The starting design was an 88-residue helical minibinder directed against a response regulatory domain-containing protein from Hyphomicrobiales, and it sat with three of its helices against the target. All structures and outcomes described here are predictions from modelling, and none has been checked at the bench.

Target sequence: MRVLILEDEPIIAIDLEDIVTSGHADVECVLAASIAGARRHIEDGVDFALLDINIGHDRNRSYGIAADLMERATPFCFVSSADGSVPTAFANVPFVSKPFRPAQILNALPPAA

Starting design: KAKSKKVEKVLRKVFKKIAKRGGKKFAKKGLDEDDEDKIGRMLSGMTPKERKKFAKLARKLYWARFADDDDALDELEKEFKKFEKALA

A model of the two together, with the target as the first chain:
Amino acid sequence: MRVLILEDEPIIAIDLEDIVTSGHADVECVLAASIAGARRHIEDGVDFALLDINIGHDRNRSYGIAADLMERATPFCFVSSADGSVPTAFANVPFVSKPFRPAQILNALPPAA
Amino acid sequence: KAKSKKVEKVLRKVFKKIAKRGGKKFAKKGLDEDDEDKIGRMLSGMTPKERKKFAKLARKLYWARFADDDDALDELEKEFKKFEKALA
């Protein structure tokens, strides 16, 4: 299973990668710190994604990435400290607030196949 | 916020050292102009053991920043300096 982690803060990204790979022996993580990087990984193929909402200098929201994943029928979960509500288009998408506990991230992942 | 800035300064040194160890080879598809995927570069610059140690410190730092815990931030500055020196 290939999991995209879209997160521009290295501290959080490495924490997420550790949680995911510790909980799933057969998981490969691909990390992106930018919208452009995330799109390249999606084009290569991913099975799941953990998306921060605010990427970079606070004005690049990941909703375009989320829409791309929905179009591909790729499941994903938001992991964010964003203080606003998500658009209604994403109301049914799982959401984990920052700061998070490892169990919250593991529970958001698809079951191991 | 001065404590958080001190930790940030040490972290920049850690990231720079890790990047030098990892070289410049992301997966070819992860490269961008100006090397935007610095996190992938960091992961390739650390062994699995180093990544686990860094992840534990990162988790503590995230919670310490959220709680504005200056004592924890002072301790983490020391821990990240120790980690940076251990990276050779």

The interface centred on the target helix carrying Pro10, Ile11 and Ile14, whose hydrophobic side chains were covered by binder helices 1, 2 and 3. Binder helix 3 also brought Lys52 and Arg59 up to the acidic patch of target Asp15 and Asp18, and continued to the target loop around Pro99.

The first candidate, p.Lys38Trp/p.Ile39Met/p.Leu43Phe, altered helix 2. Lys38 had rested on target Pro10, Ile39 on target Asp8, Pro10, Ala13, Leu31 and Ala33, and Leu43 on target Ile14 and Leu31. Predicted affinity increased, and this became the current lead. Trp38 added target Ala33, Met39 gave up target Leu31, and Phe43 extended to target Pro10, while binder Ala55 gained target Ile14. Aromatic rings lie well against proline, so fuller coverage of that residue is a plausible reason, although the three replacements were not separated.

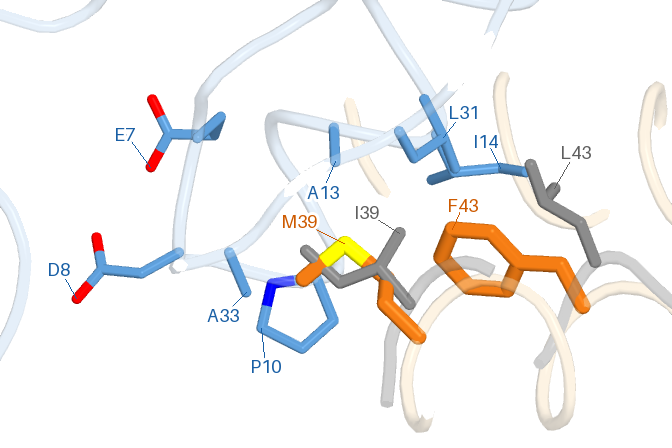
p.Ile39Met/p.Leu43Phe near target Pro10, Ala13, Ile14 and Leu31, with old side chains in gray, new ones in orange and target residues in blue. Throughout, dashed lines are the polar contacts of just the one model drawn; some don't hold up in repeat predictions, and the text doesn't count them.

In p.Glu33Asn/p.Phe66Leu, binder Glu33 had made no lasting contact, and Phe66 had lain against target Pro99. Predicted affinity was essentially unchanged, so the current lead stayed. Asn33 remained out of contact and Leu66 still met the proline, suggesting that an aliphatic side chain could serve there in place of a ring.

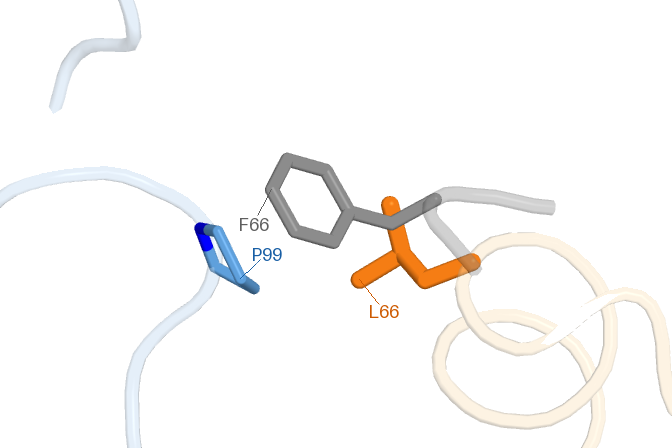
p.Phe66Leu beside target Pro99.

The single replacement p.Tyr62Ile concerned a helix 3 residue that had spanned target Ile12, Lys98 and Pro99. An increase in predicted affinity made this the current lead. Ile62 left the target loop and settled against target Ile11, Ile12 and Asp15, and binder Phe15 and Phe54 regained contact with target Ile11. The compact, branched side chain probably fitted the neighbouring isoleucines better and let the binder close around them.

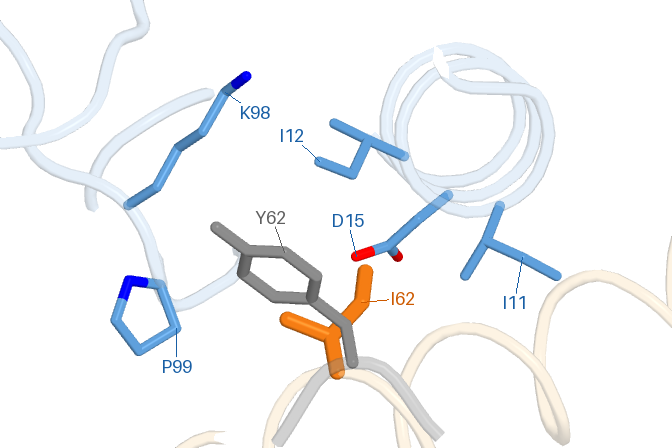
p.Tyr62Ile with target Ile11, Ile12, Asp15, Lys98 and Pro99.

Next came p.Phe15Tyr/p.Glu33Ile/p.Lys52Tyr. Phe15 had touched target Pro10 and Ile11, Glu33 was free of the target, and Lys52 had formed a salt bridge to target Asp18 and a hydrogen bond to target Ser22. Predicted affinity held about level, and the candidate was not kept. Tyr15 retained only the proline contact, Ile33 made none, and Tyr52 merely grazed target Asp18. Binder Lys56 took up a salt bridge with that aspartate, which may have compensated.

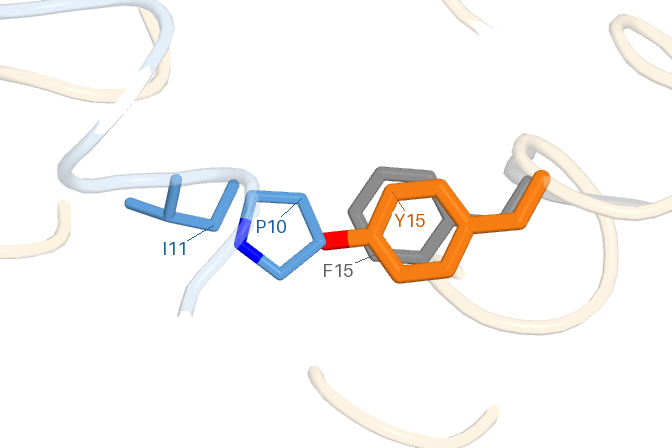
p.Phe15Tyr next to target Pro10 and Ile11.

The candidate p.Leu11Trp/p.Phe15Tyr/p.Glu33Asp/p.Ile62Leu changed the noncontacting Glu33 along with Leu11, Phe15 and Ile62, all of which had bordered target Ile11. Predicted affinity decreased, and it was set aside. Trp11 and Leu62 kept their predecessors' partners and Asp33 had none, but Tyr15 again lost target Ile11. Binder Phe54 lost it too, and Arg59 parted from target Pro102. The reshaped side chains may have loosened the fit around the isoleucine, though no one replacement could be blamed.

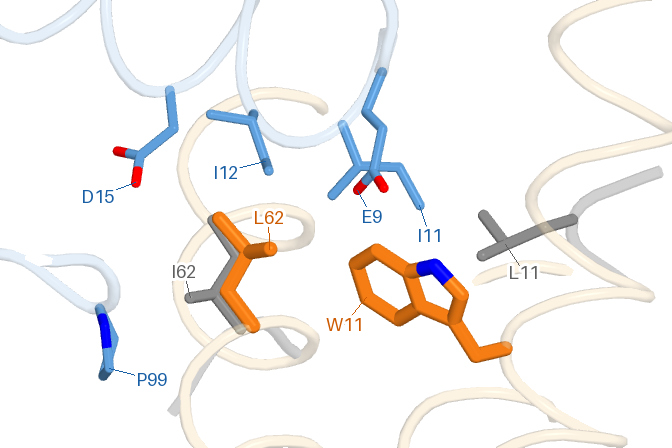
p.Leu11Trp/p.Ile62Leu around target Ile11, Ile12 and Asp15.

With p.Gly23Ala/p.Ala88Asp, the changes fell in helix 1 and at the C terminus, where neither old residue had engaged the target. Predicted affinity increased, and both were carried into the current lead. The new residues also stayed clear of the target, so contacts did not explain the gain. Alanine favors a helix more than glycine does, which might have steadied the binder.

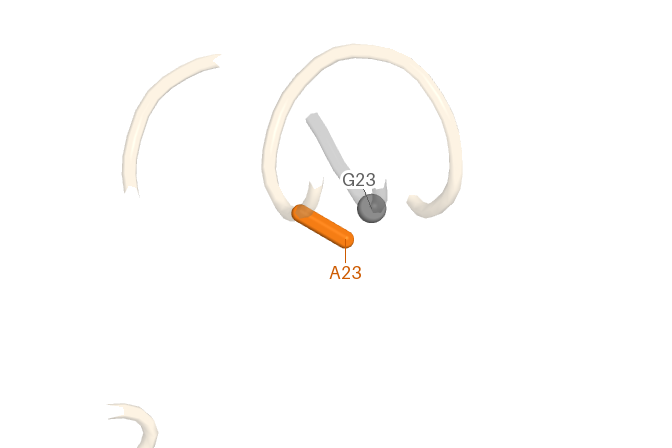
p.Gly23Ala, with no target residue near enough to be drawn.

In p.Phe15Ile/p.Lys52Asn/p.Ala58Phe, the old residues had been Phe15 over target Pro10 and Ile11, Lys52 at target Asp18 and Ser22, and Ala58 against target Ile11. There was a large decrease in predicted affinity, and the candidate was dropped. No reliable bound arrangement emerged, leaving no new contacts to inspect. A ring in the space of an alanine may have crowded target Ile11, but the other two replacements could have contributed.

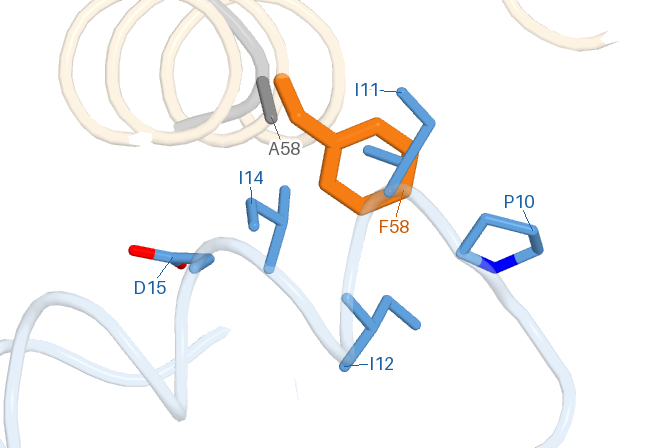
p.Ala58Phe laid onto the earlier design's pose, near target Pro10, Ile11, Ile12 and Ile14.

Four positions changed in p.Leu11Pro/p.Ala55Leu/p.Arg59Lys/p.Ile62Ala. Leu11 had met target Ile11, Ala55 target Ile14 and Asp18, and Ile62 target Ile11, Ile12 and Asp15. Arg59 had paired with both target aspartates, Asp15 and Asp18, and touched target Pro102. Predicted affinity decreased sharply, and the current lead stood. The binder could not be placed with any certainty. Each replacement carried a possible cost: proline disrupts helices, leucine needs more room than alanine, lysine offers fewer hydrogen bonds than arginine, and alanine covers less than isoleucine.

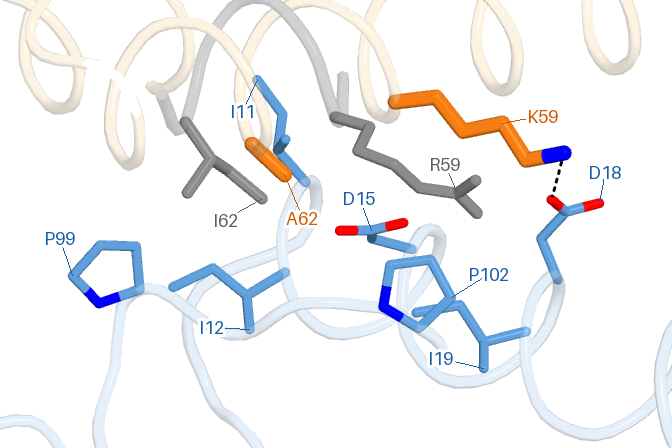
p.Arg59Lys/p.Ile62Ala with target Ile11, Ile12, Asp15, Asp18 and Pro102.

The candidate p.Phe43Met/p.Leu61Thr/p.Trp63Phe involved Phe43, by then touching target Pro10, Ala13, Ile14 and Leu31, Leu61 at target Ile11, and Trp63 along target Pro99, Phe100 and Arg101. It was discarded after a steep decrease in predicted affinity. Thr61 and Phe63 kept the same partners, but Met43 reached only target Ile14 and Leu31. Binder Arg51 lost a salt bridge to target Glu17, and Ala55 lost target Ile14. Added contacts from Met39 to target Leu31 and Phe66 to target Lys98 apparently could not offset the thinner hydrophobic cover.

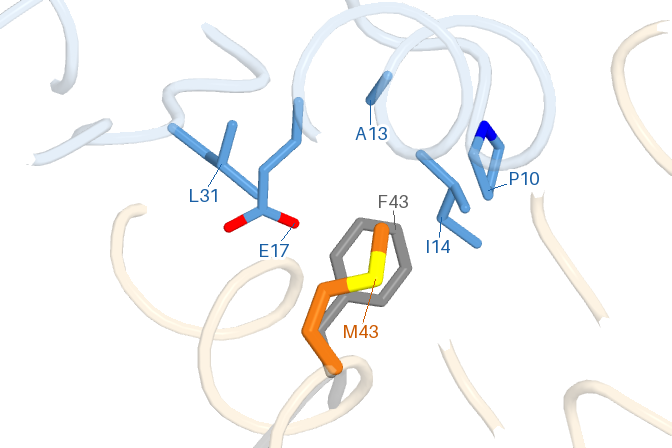
p.Phe43Met among target Pro10, Ala13, Ile14, Glu17 and Leu31.

On its own, p.Ala58Tyr replaced the methyl group that had faced target Ile11. Predicted affinity decreased greatly, and the alanine was retained. Tyr58 touched target Ile11 and Ile12, but the whole binder shifted. Leu11 lost target Ile11, Phe15 lost target Pro10, and Trp38 lost target Ala33. Binder Asp35 and Glu36 now reached that alanine, with Asp35 close to the like charge of target Asp8. Together with the earlier phenylalanine, this suggested that position 58 had no room for a ring.

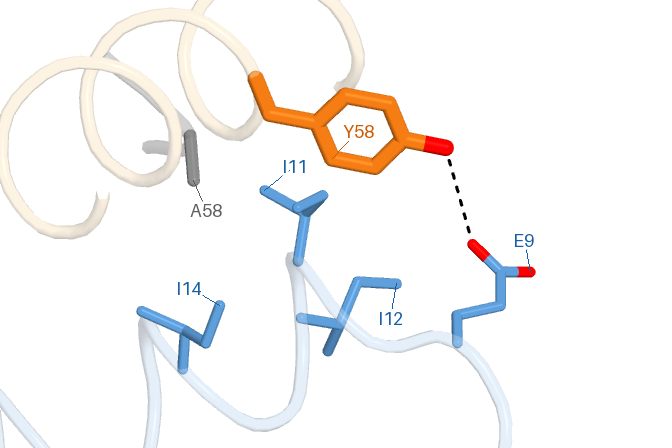
p.Ala58Tyr beside target Glu9, Ile11, Ile12 and Ile14.

In p.Arg59Ala/p.Ile62Met/p.Phe66Leu, Arg59 had bridged target Asp15 and Asp18, Ile62 had adjoined target Ile11, Ile12 and Asp15, and Phe66 had covered target Pro99. The decrease in predicted affinity was large, and none of the three was kept. Modelling gave no trustworthy complex. Leu66 had been tolerated before, so suspicion fell on the missing arginine charge, with Met62 a possible contributor.

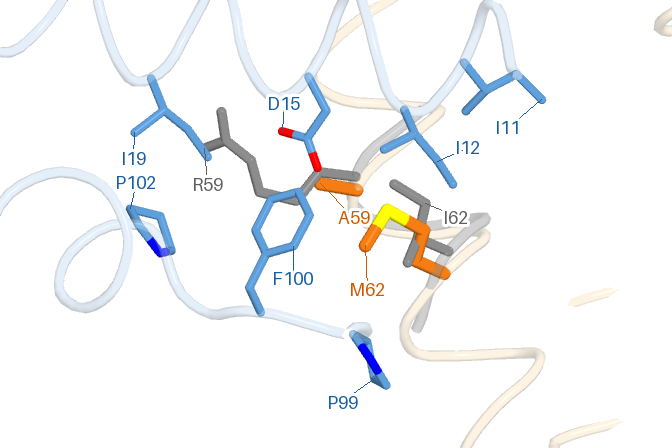
p.Arg59Ala/p.Ile62Met near target Ile11, Ile12, Asp15 and Pro102.

The replacement p.Phe43Ile singled out the ring lying across target Pro10, Ala13, Ile14 and Leu31. Predicted affinity decreased, so phenylalanine stayed. Like methionine and the original leucine, Ile43 reached only target Ile14 and Leu31. Ala55 again lost target Ile14, although Met39 gained target Leu31 and Arg65 paired with target Glu9. The breadth of the ring seemed necessary to span this patch.

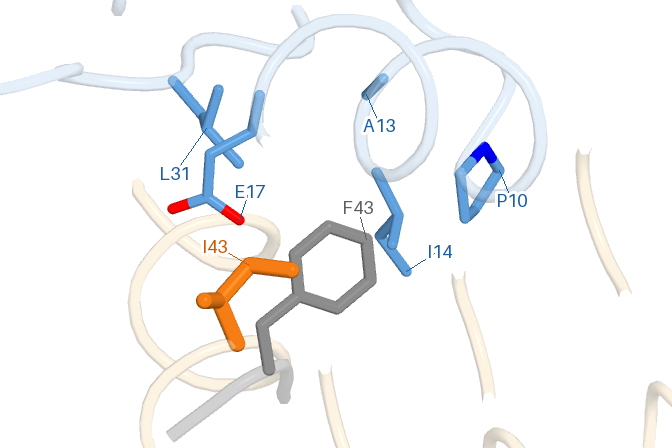
p.Phe43Ile with target Pro10, Ala13, Ile14, Glu17 and Leu31.

The candidate p.Val14Ile/p.Lys29Glu/p.Lys60Arg/p.Glu77Ala changed residues in binder helices 1, 3 and 4 that had made no consistent target contact. With predicted affinity increased, it became the current lead. None of the new side chains engaged the target either, but binder Asp37 gained a salt bridge to target Arg40. The benefit was presumably indirect and could not be assigned to one replacement.

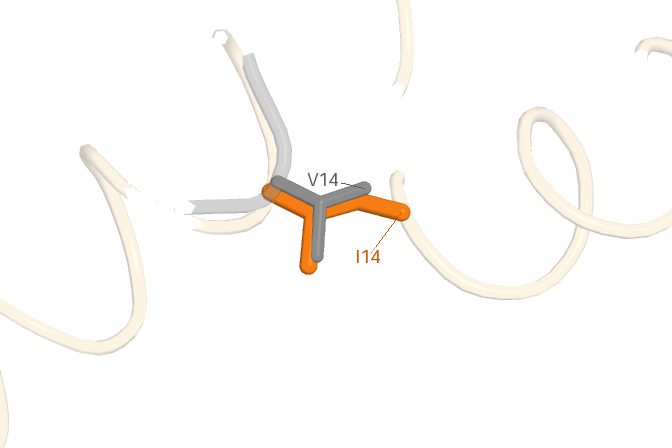
p.Val14Ile, with no target residue within drawing range.

In p.Asp37Asn/p.Met46Leu/p.Phe66Leu, Asp37 had held that salt bridge, the loop residue Met46 had brushed target Ile14, and Phe66 had met target Pro99. Predicted affinity scarcely moved, and the current lead remained. Asn37 only skimmed target Leu31 and His41, Leu46 made no lasting contact, and Leu66 kept the proline. Met39 gained target Leu31, while Phe43 lost target Ala13, Arg59 lost target Pro102, and Trp63 lost a hydrogen bond to the backbone of target Phe100. These contacts, like the Asp37 salt bridge, appeared dispensable in this combination.

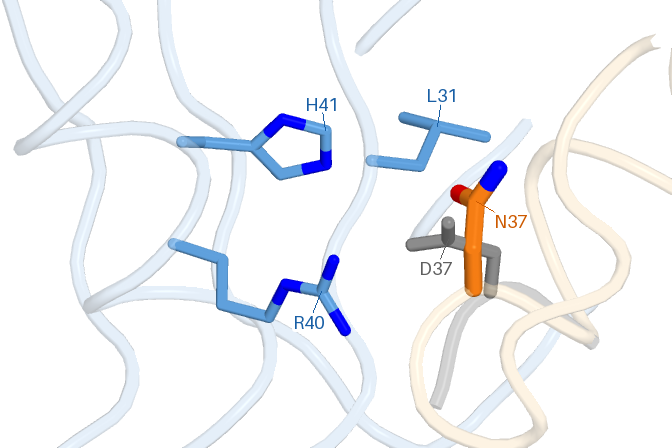
p.Asp37Asn near target Leu31, Arg40 and His41.

Then p.Arg59Ile changed only the residue that had paired with target Asp15 and Asp18 and leaned on target Pro102. Predicted affinity decreased drastically, and arginine was kept. No credible binding mode was found. Isoleucine cannot balance the charge of two carboxylates, which probably explained the loss. The result also agreed with the earlier candidates carrying alanine or lysine here, although those had other replacements.

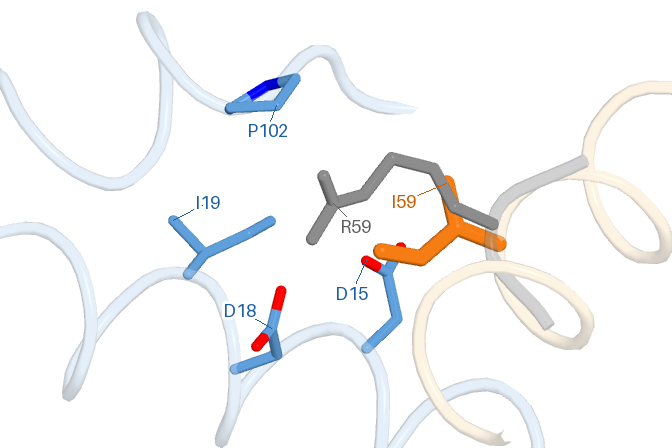
p.Arg59Ile laid onto the earlier design's pose, with target Asp15, Asp18, Ile19 and Pro102.

The replacement p.Met46Gln altered the loop residue that had lightly touched target Ile14. A decrease in predicted affinity left the current lead in place. Gln46 made no persistent contact. Binder Asp34 lost a salt bridge to target Arg40, Glu36 its hydrogen bond to target Ser34, and Phe43 its contact with target Ala13, while Asp37 gained a hydrogen bond to target His41 and Met39 reached target Leu31. Since leucine had been tolerated despite also losing contact, a nonpolar residue here may have helped position helix 2 and its flanking loops.

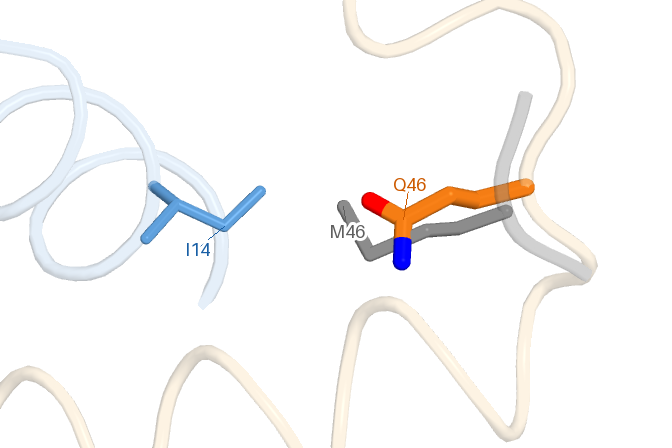
p.Met46Gln beside target Ile14.

The best design overall combined p.Lys38Trp/p.Ile39Met/p.Leu43Phe, p.Tyr62Ile, p.Gly23Ala/p.Ala88Asp and p.Val14Ile/p.Lys29Glu/p.Lys60Arg/p.Glu77Ala. Its predicted affinity was far above that of the starting design, and its interface was modelled with confidence.

Final design: KAKSKKVEKVLRKIFKKIAKRGAKKFAKEGLDEDDEDWMGRMFSGMTPKERKKFAKLARRLIWARFADDDDALDELAKEFKKFEKALD

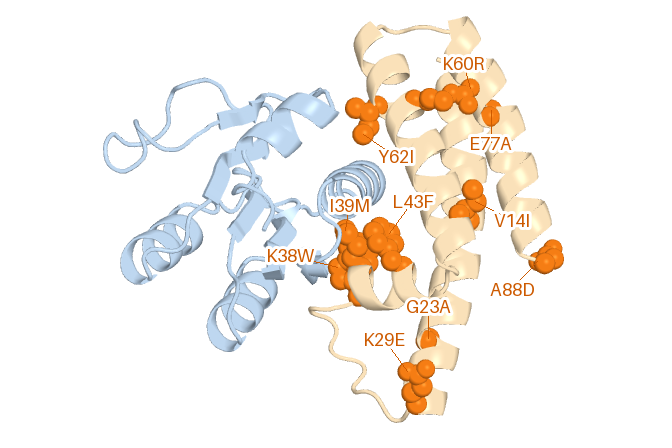
The final complex, with the target in pale blue, the binder in pale orange and the side chains that differ from the start as orange spheres.

For this target, the predictions favored a close hydrophobic fit around its Pro10, Ile11 and Ile14, bordered by complementary charges. On the binder, that meant a broad ring at position 43, accompanied by Trp38 and Met39, a small residue at 58, and isoleucine in preference to tyrosine at 62. Leu11, Phe15, Phe54 and Leu61 completed the enclosure of target Ile11. Arginine at 59 was favored opposite target Asp15 and Asp18, as was a nonpolar residue at 46. Trp63 and Phe66 covered the target's Pro99 loop, with leucine apparently acceptable at 66, and the salt bridges from positions 37 and 52 seemed more negotiable. The changes to avoid, by these predictions, were a ring at 58, loss of the arginine at 59, an aliphatic side chain at 43 and a polar one such as glutamine at 46.